Student: The target is an acyl carrier protein from Pseudonocardiaceae: MTVQKQFDRVTLRQEIQQILISKAGLPPDAFVGNEDKCLEDLGLDSLAAMELQAVVQDQFGVAVPEEALQMTVDEIVAQIEISHSAVN

The starting minibinder is: SRRRRRRRIIRRILRLMRLFLAIMRRGPPQEPPFQELMRIFREVGDYTEEEEEEFDDLVEEYRELARRQ

Folding the sequences together gives this model.
């Protein structure tokens, strides 16, 4: 029985944003008006991207690409959805 | 301060190494970014003797798990 996490894109986006705020140091309002910026343009570095990679792998069992720094949150969410479908 | 920021980075790296090792013990085959974490840890500096000892222990565990592949 798979009861870990419901894959709802809105929920998954919120979770990724929360990880970046709580673990990688973005302010709570970082994404207001910035939903189309990649992580690097939001001011994150490779250590922050590794933080996301670790939490996503721990919570979802899927890899985040090492290019995540050059990806937007929506692109990262799409990769997680694709990778999670392949694992499940 | 710069020193306080460096100390925060060191603690972040150690926490990440612990998390990736926990993931690796569960059996996912994916290679964690330990080489990059090790590089940053040494480059930042300002770690205590206890932090260096933990770093060395974590690196040794990573190498042990990687050999069992």

Tutor: Every structure and effect on binding discussed here is computed, not measured.

Student: What does R12->D/E36->V do to the binder?

Tutor: It is expected to reduce affinity sharply. In the parent sequence, R12 rests on the target's L47 and forms a salt bridge with its E51, while E36 lies against its M50. The variant has no reliable pose, but aspartate would plausibly repel E51.

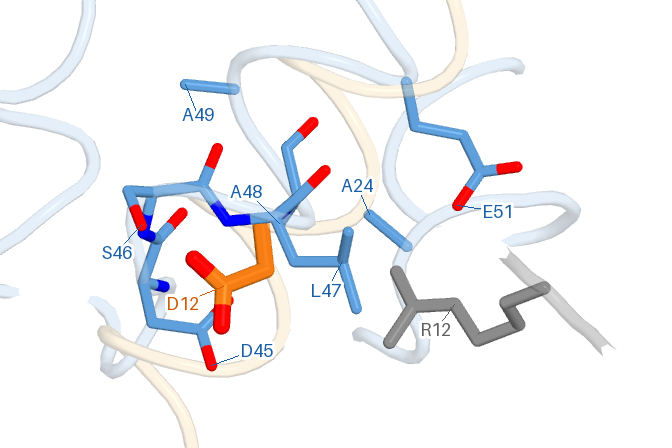
R12->D overlaid on the parent's pose near target D45, L47 and E51, with the old side chain gray, the new one orange and target residues blue. These views use one predicted model apiece and draw its polar contacts as dashes; the text follows the consensus of the predictions, so the two can differ.

Student: And I9->F/L16->M/L37->I?

Tutor: That ranks worse. I9 only grazes the target's L47, but L16 sits against L47, M50 and E51, and L37 against M50. No dependable complex emerges. All three stay hydrophobic, so shape may be the problem.

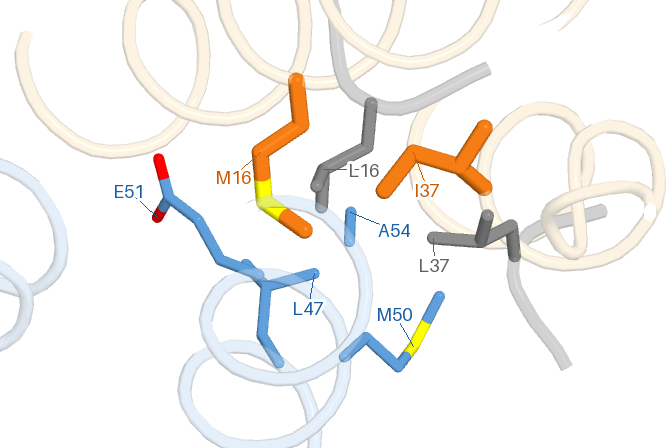
L16->M/L37->I beside target L47, M50, E51 and A54.

Student: What about F20->N/E36->N?

Tutor: It is a much poorer predicted binder, with no clear docking position. F20, on the first helix, covers the target's Q53 and A54. A small polar asparagine probably cannot replace that ring, though E36's contact with M50 is also at stake.

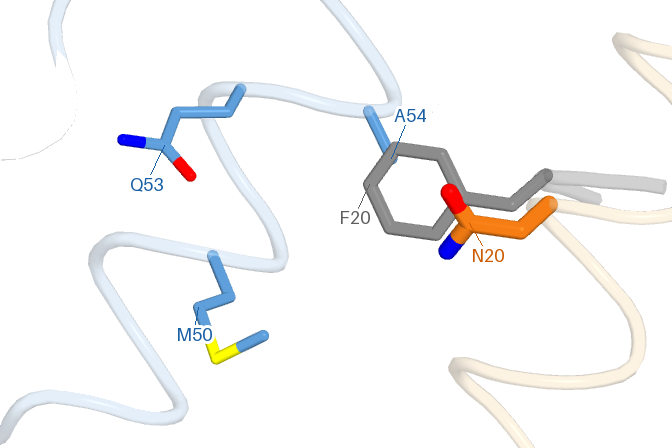
F20->N near target M50, Q53 and A54.

Student: How does L16->V/F20->L fare?

Tutor: Binding is predicted to weaken, and the pose is uncertain. Both side chains remain nonpolar but shrink, perhaps leaving gaps over the target's helical surface from L47 to A54.

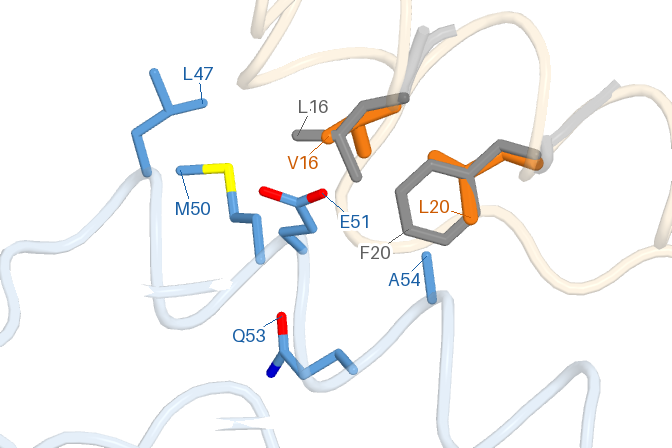
L16->V/F20->L facing target L47, M50, E51, Q53 and A54.

Student: And R15->Q/F20->A?

Tutor: This is predicted to be very damaging. Glutamine lacks the charge for R15's salt bridge with the target's E51, and alanine removes the ring over Q53 and A54. Either loss could explain why no convincing pose appears.

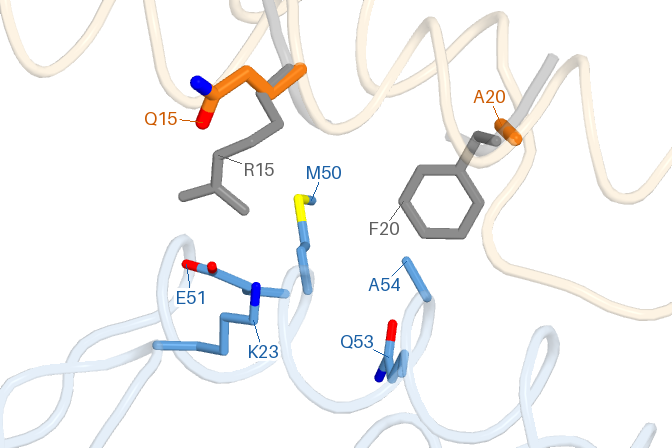
R15->Q/F20->A near target E51, Q53 and A54.

Student: What happens with Q30->Y/I40->M?

Tutor: It is expected to enhance affinity. In the binder's loop, Q30 touched the target's A63, whereas tyrosine lies against Q57. On the second helix, I40 only brushed the target's S46 and M50, while the longer, flexible methionine settles onto L47 and M50. Either may help, and both enter the parent sequence.

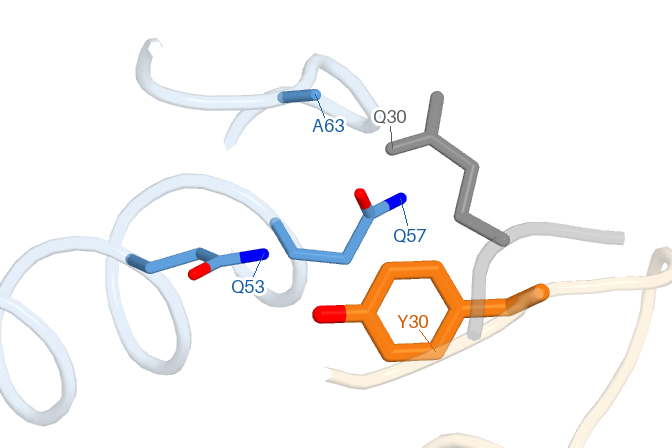
Q30->Y with target Q53, Q57 and A63.

Student: What about I23->E/Y30->W/E36->R?

Tutor: It ranks far worse, without a trustworthy pose. The binder's I23 contacts the target's A54 and D58, so glutamate would bring like charges together. The bulkier ring by Q57 or the reversed charge by M50 could also contribute.

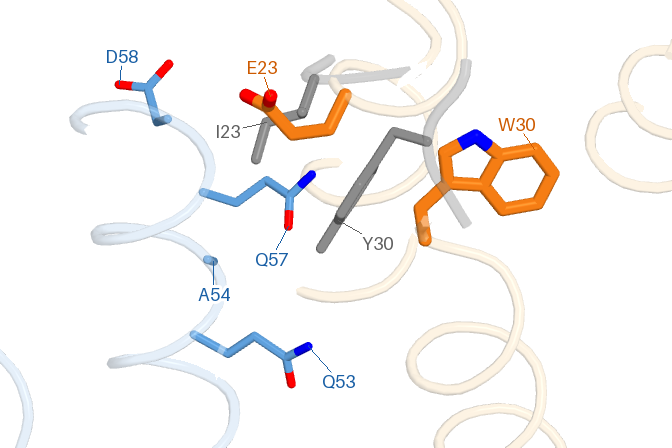
I23->E/Y30->W near target Q53, A54, Q57 and D58.

Student: And P28->F/P32->G?

Tutor: That is predicted to strengthen binding. Neither proline made a lasting contact, nor does G32, but F28 in the loop now leans on the target's Q57. The binder's Y30 also gains a hydrogen bond to Q57, while its P33 leaves M50. Replacing prolines may let the loop adjust around Q57. Both substitutions are kept.

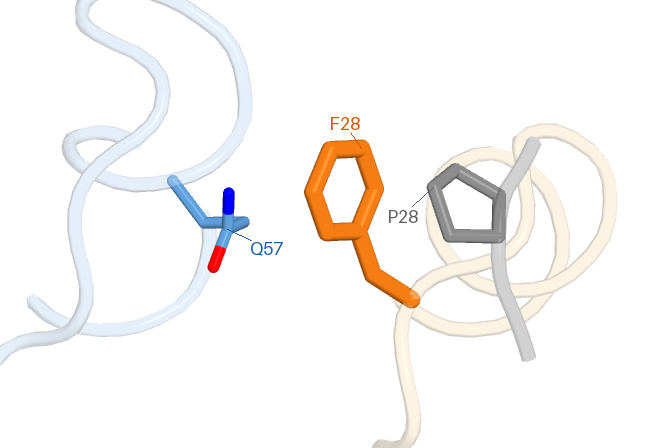
P28->F beside target Q57, with the old binder overlaid on the new pose.

Student: How about R12->Y/F20->L/Y30->R?

Tutor: Predicted affinity falls steeply, and the placement is unresolved. The variant gives up the charge facing the target's E51, the ring over M50, Q53 and A54, and the tyrosine bonded to Q57. Their individual costs cannot be separated.

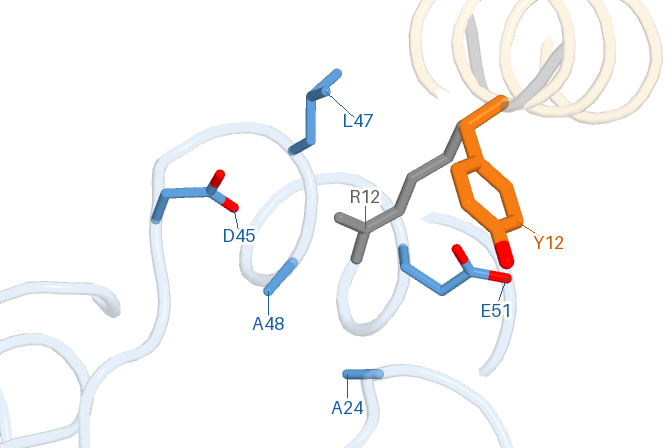
R12->Y overlaid on the parent's pose near target D45, L47 and E51.

Student: And R12->F/R26->A/F28->Y?

Tutor: It is a far poorer predicted binder, with no reliable pose. R12 and R26 pair with the target's E51 and D58, and neither replacement can form a salt bridge. That seems a likelier cause than adding a hydroxyl to the ring against Q57.

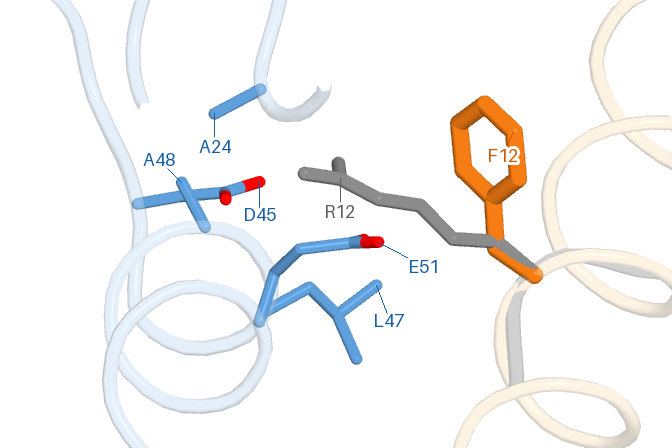
R12->F overlaid on the parent's pose near target D45, L47 and E51.

Student: What does L16->F/L37->A do?

Tutor: It ranks much worse. F16 keeps leucine's contacts with the target's M50 and E51 and adds L47, but A37 hardly reaches M50. The binder's R15 gains a hydrogen bond to the backbone of the target's K23. However, R12 loses its salt bridge to E51, F20 its contact with Q53, and Y30 its hydrogen bond to Q57. The larger ring and the gap beside it may shift the whole interface.

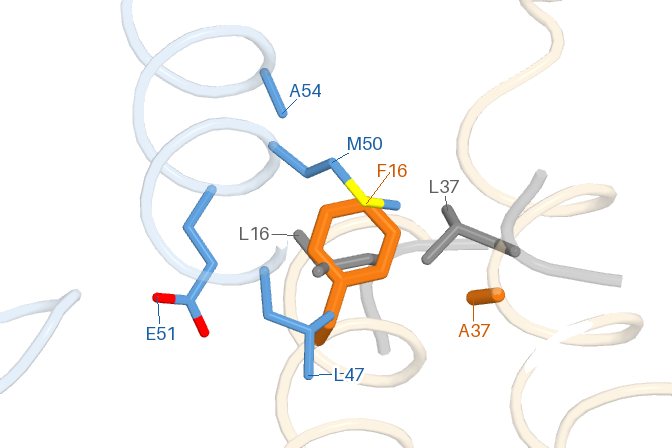
L16->F/L37->A against target L47, M50, E51 and A54.

Student: And E36->F/M40->R?

Tutor: The pair is expected to reduce affinity greatly. F36 lies on the target's M50, as glutamate did. M40 rested on L47, whereas arginine only skims S46 and L47, suggesting that a charge suits this nonpolar spot poorly.

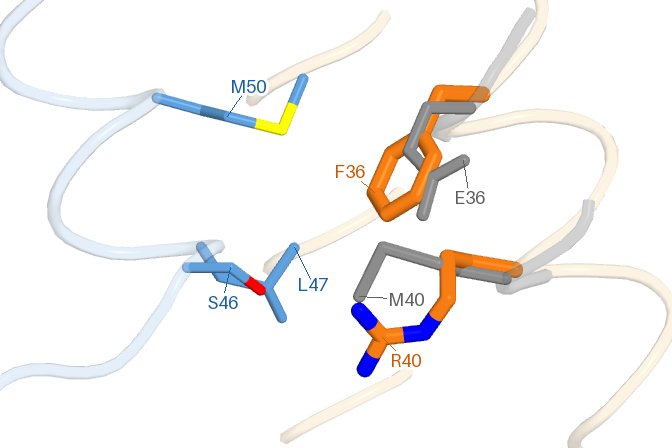
E36->F/M40->R beside target S46, L47 and M50.

Student: What about L16->I/I23->L/P33->V?

Tutor: This is predicted to be advantageous. I16 adds the target's L47 to its contacts with M50 and E51, and L23 adds D58 to A54 and Q57. P33 scarcely met Q53, but valine sits on M50, as the binder's M40 now does too. Closer nonpolar packing seems to outweigh R12 losing its salt bridge with E51. All three join the parent sequence.

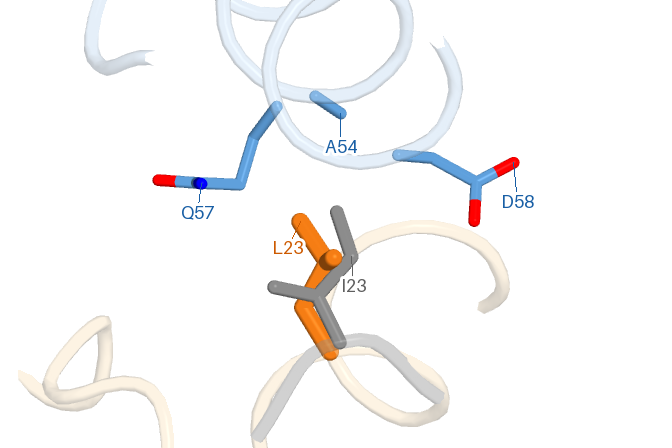
I23->L against target A54, Q57 and D58.

Student: How does L19->V/F20->V/L23->V compare?

Tutor: It ranks worse. V19 still meets the target's A54, but V20 loses M50 and Q53 and only grazes A54, while V23 retains just Q57 and D58. The binder's R26 and Y30 gain hydrogen bonds to the backbone of D58 and Q53, respectively, apparently without compensating. Alanine protrudes so little that covering A54 probably takes longer side chains.

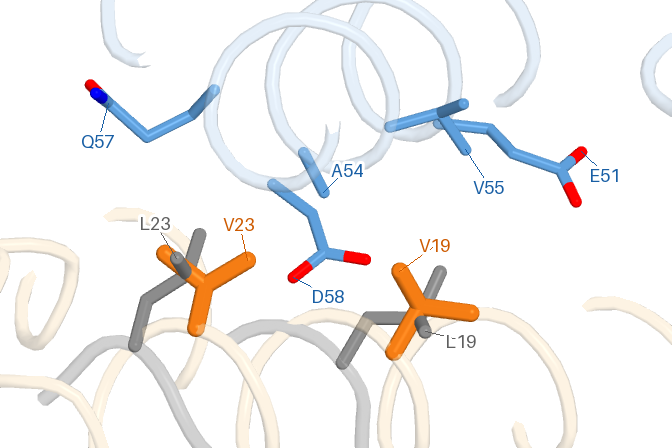
L19->V/L23->V near target A54, Q57 and D58.

Student: And F20->L/L37->D?

Tutor: Binding is predicted to weaken severely, with no settled pose. Both original residues touch the target's M50, and aspartate would put a charge against that nonpolar side chain. Every variant with leucine at 20 has ranked lower, though always alongside other substitutions.

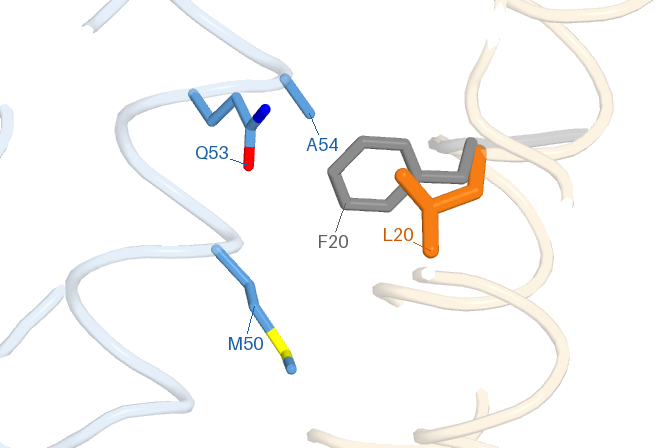
F20->L overlaid on the parent's pose near target M50, Q53 and A54.

Student: What happens with I13->L/L23->R?

Tutor: It ranks far worse and has no dependable pose. I13 rests on the target's L47, and L23 spans A54, Q57 and D58. Arginine might seem a match for D58, but may cover A54 poorly. The altered branching at 13 could also matter.

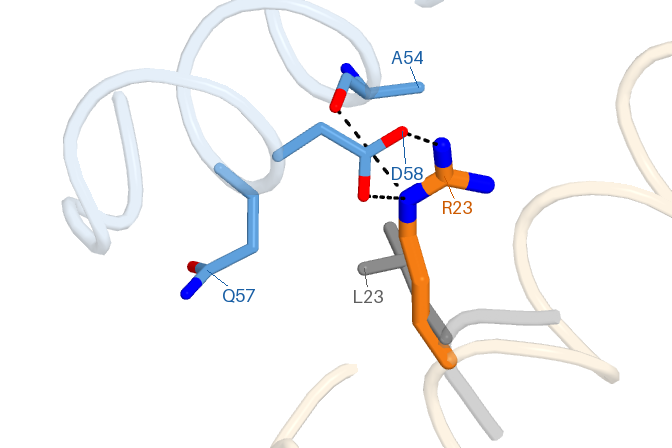
L23->R near target A54, Q57 and D58.

Student: And I13->R/L23->G/F28->I?

Tutor: That is predicted to be highly damaging. It places a charge by the target's L47, strips away the side chain over A54, Q57 and D58, and removes a ring from Q57. Glycine may also loosen the first helix, but with the pose uncertain, these remain inferences.

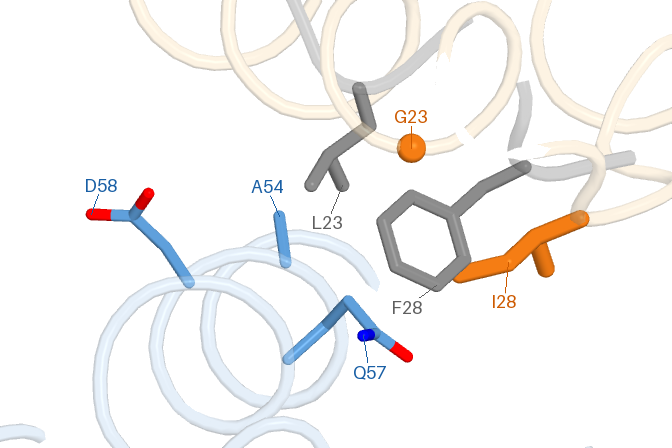
L23->G/F28->I near target A54, Q57 and D58.

Student: Which design comes out best?

Tutor: The one carrying L16->I/I23->L/P28->F/Q30->Y/P32->G/P33->V/I40->M. It ranks far better than the start and has a confidently predicted interface: SRRRRRRRIIRRILRIMRLFLALMRRGFPYEGVFQELMRMFREVGDYTEEEEEEFDDLVEEYRELARRQ

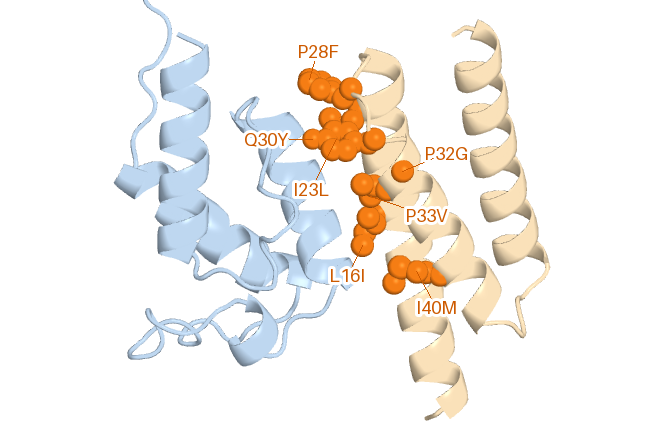
The final complex, with the target pale blue, the binder pale orange and side chains that differ from the start as orange spheres.

Student: So what does this target want from a binder?

Tutor: The predictions favor nonpolar side chains fitted over the target's L47, M50 and A54. The binder's first helix supplies I13, I16, L19, F20 and L23. Its second surrounds M50 with V33, L37 and M40, with E36 alongside.

They also favor positive charges toward the target's acidic residues: in the final model, R12 pairs with D45, R15 with E51 and R26 with D58. In the loop, aromatic F28 and Y30 lie against Q57, with Y30 also hydrogen bonding to it.

They disfavor variants that shrink F20, put charges at 13, 23, 37 or 40, or remove those arginines. Shape appears to matter too, since isoleucine at 16 accompanies a gain while valine, methionine and phenylalanine accompany losses. Every variant combines substitutions, so each single-position preference remains an inference.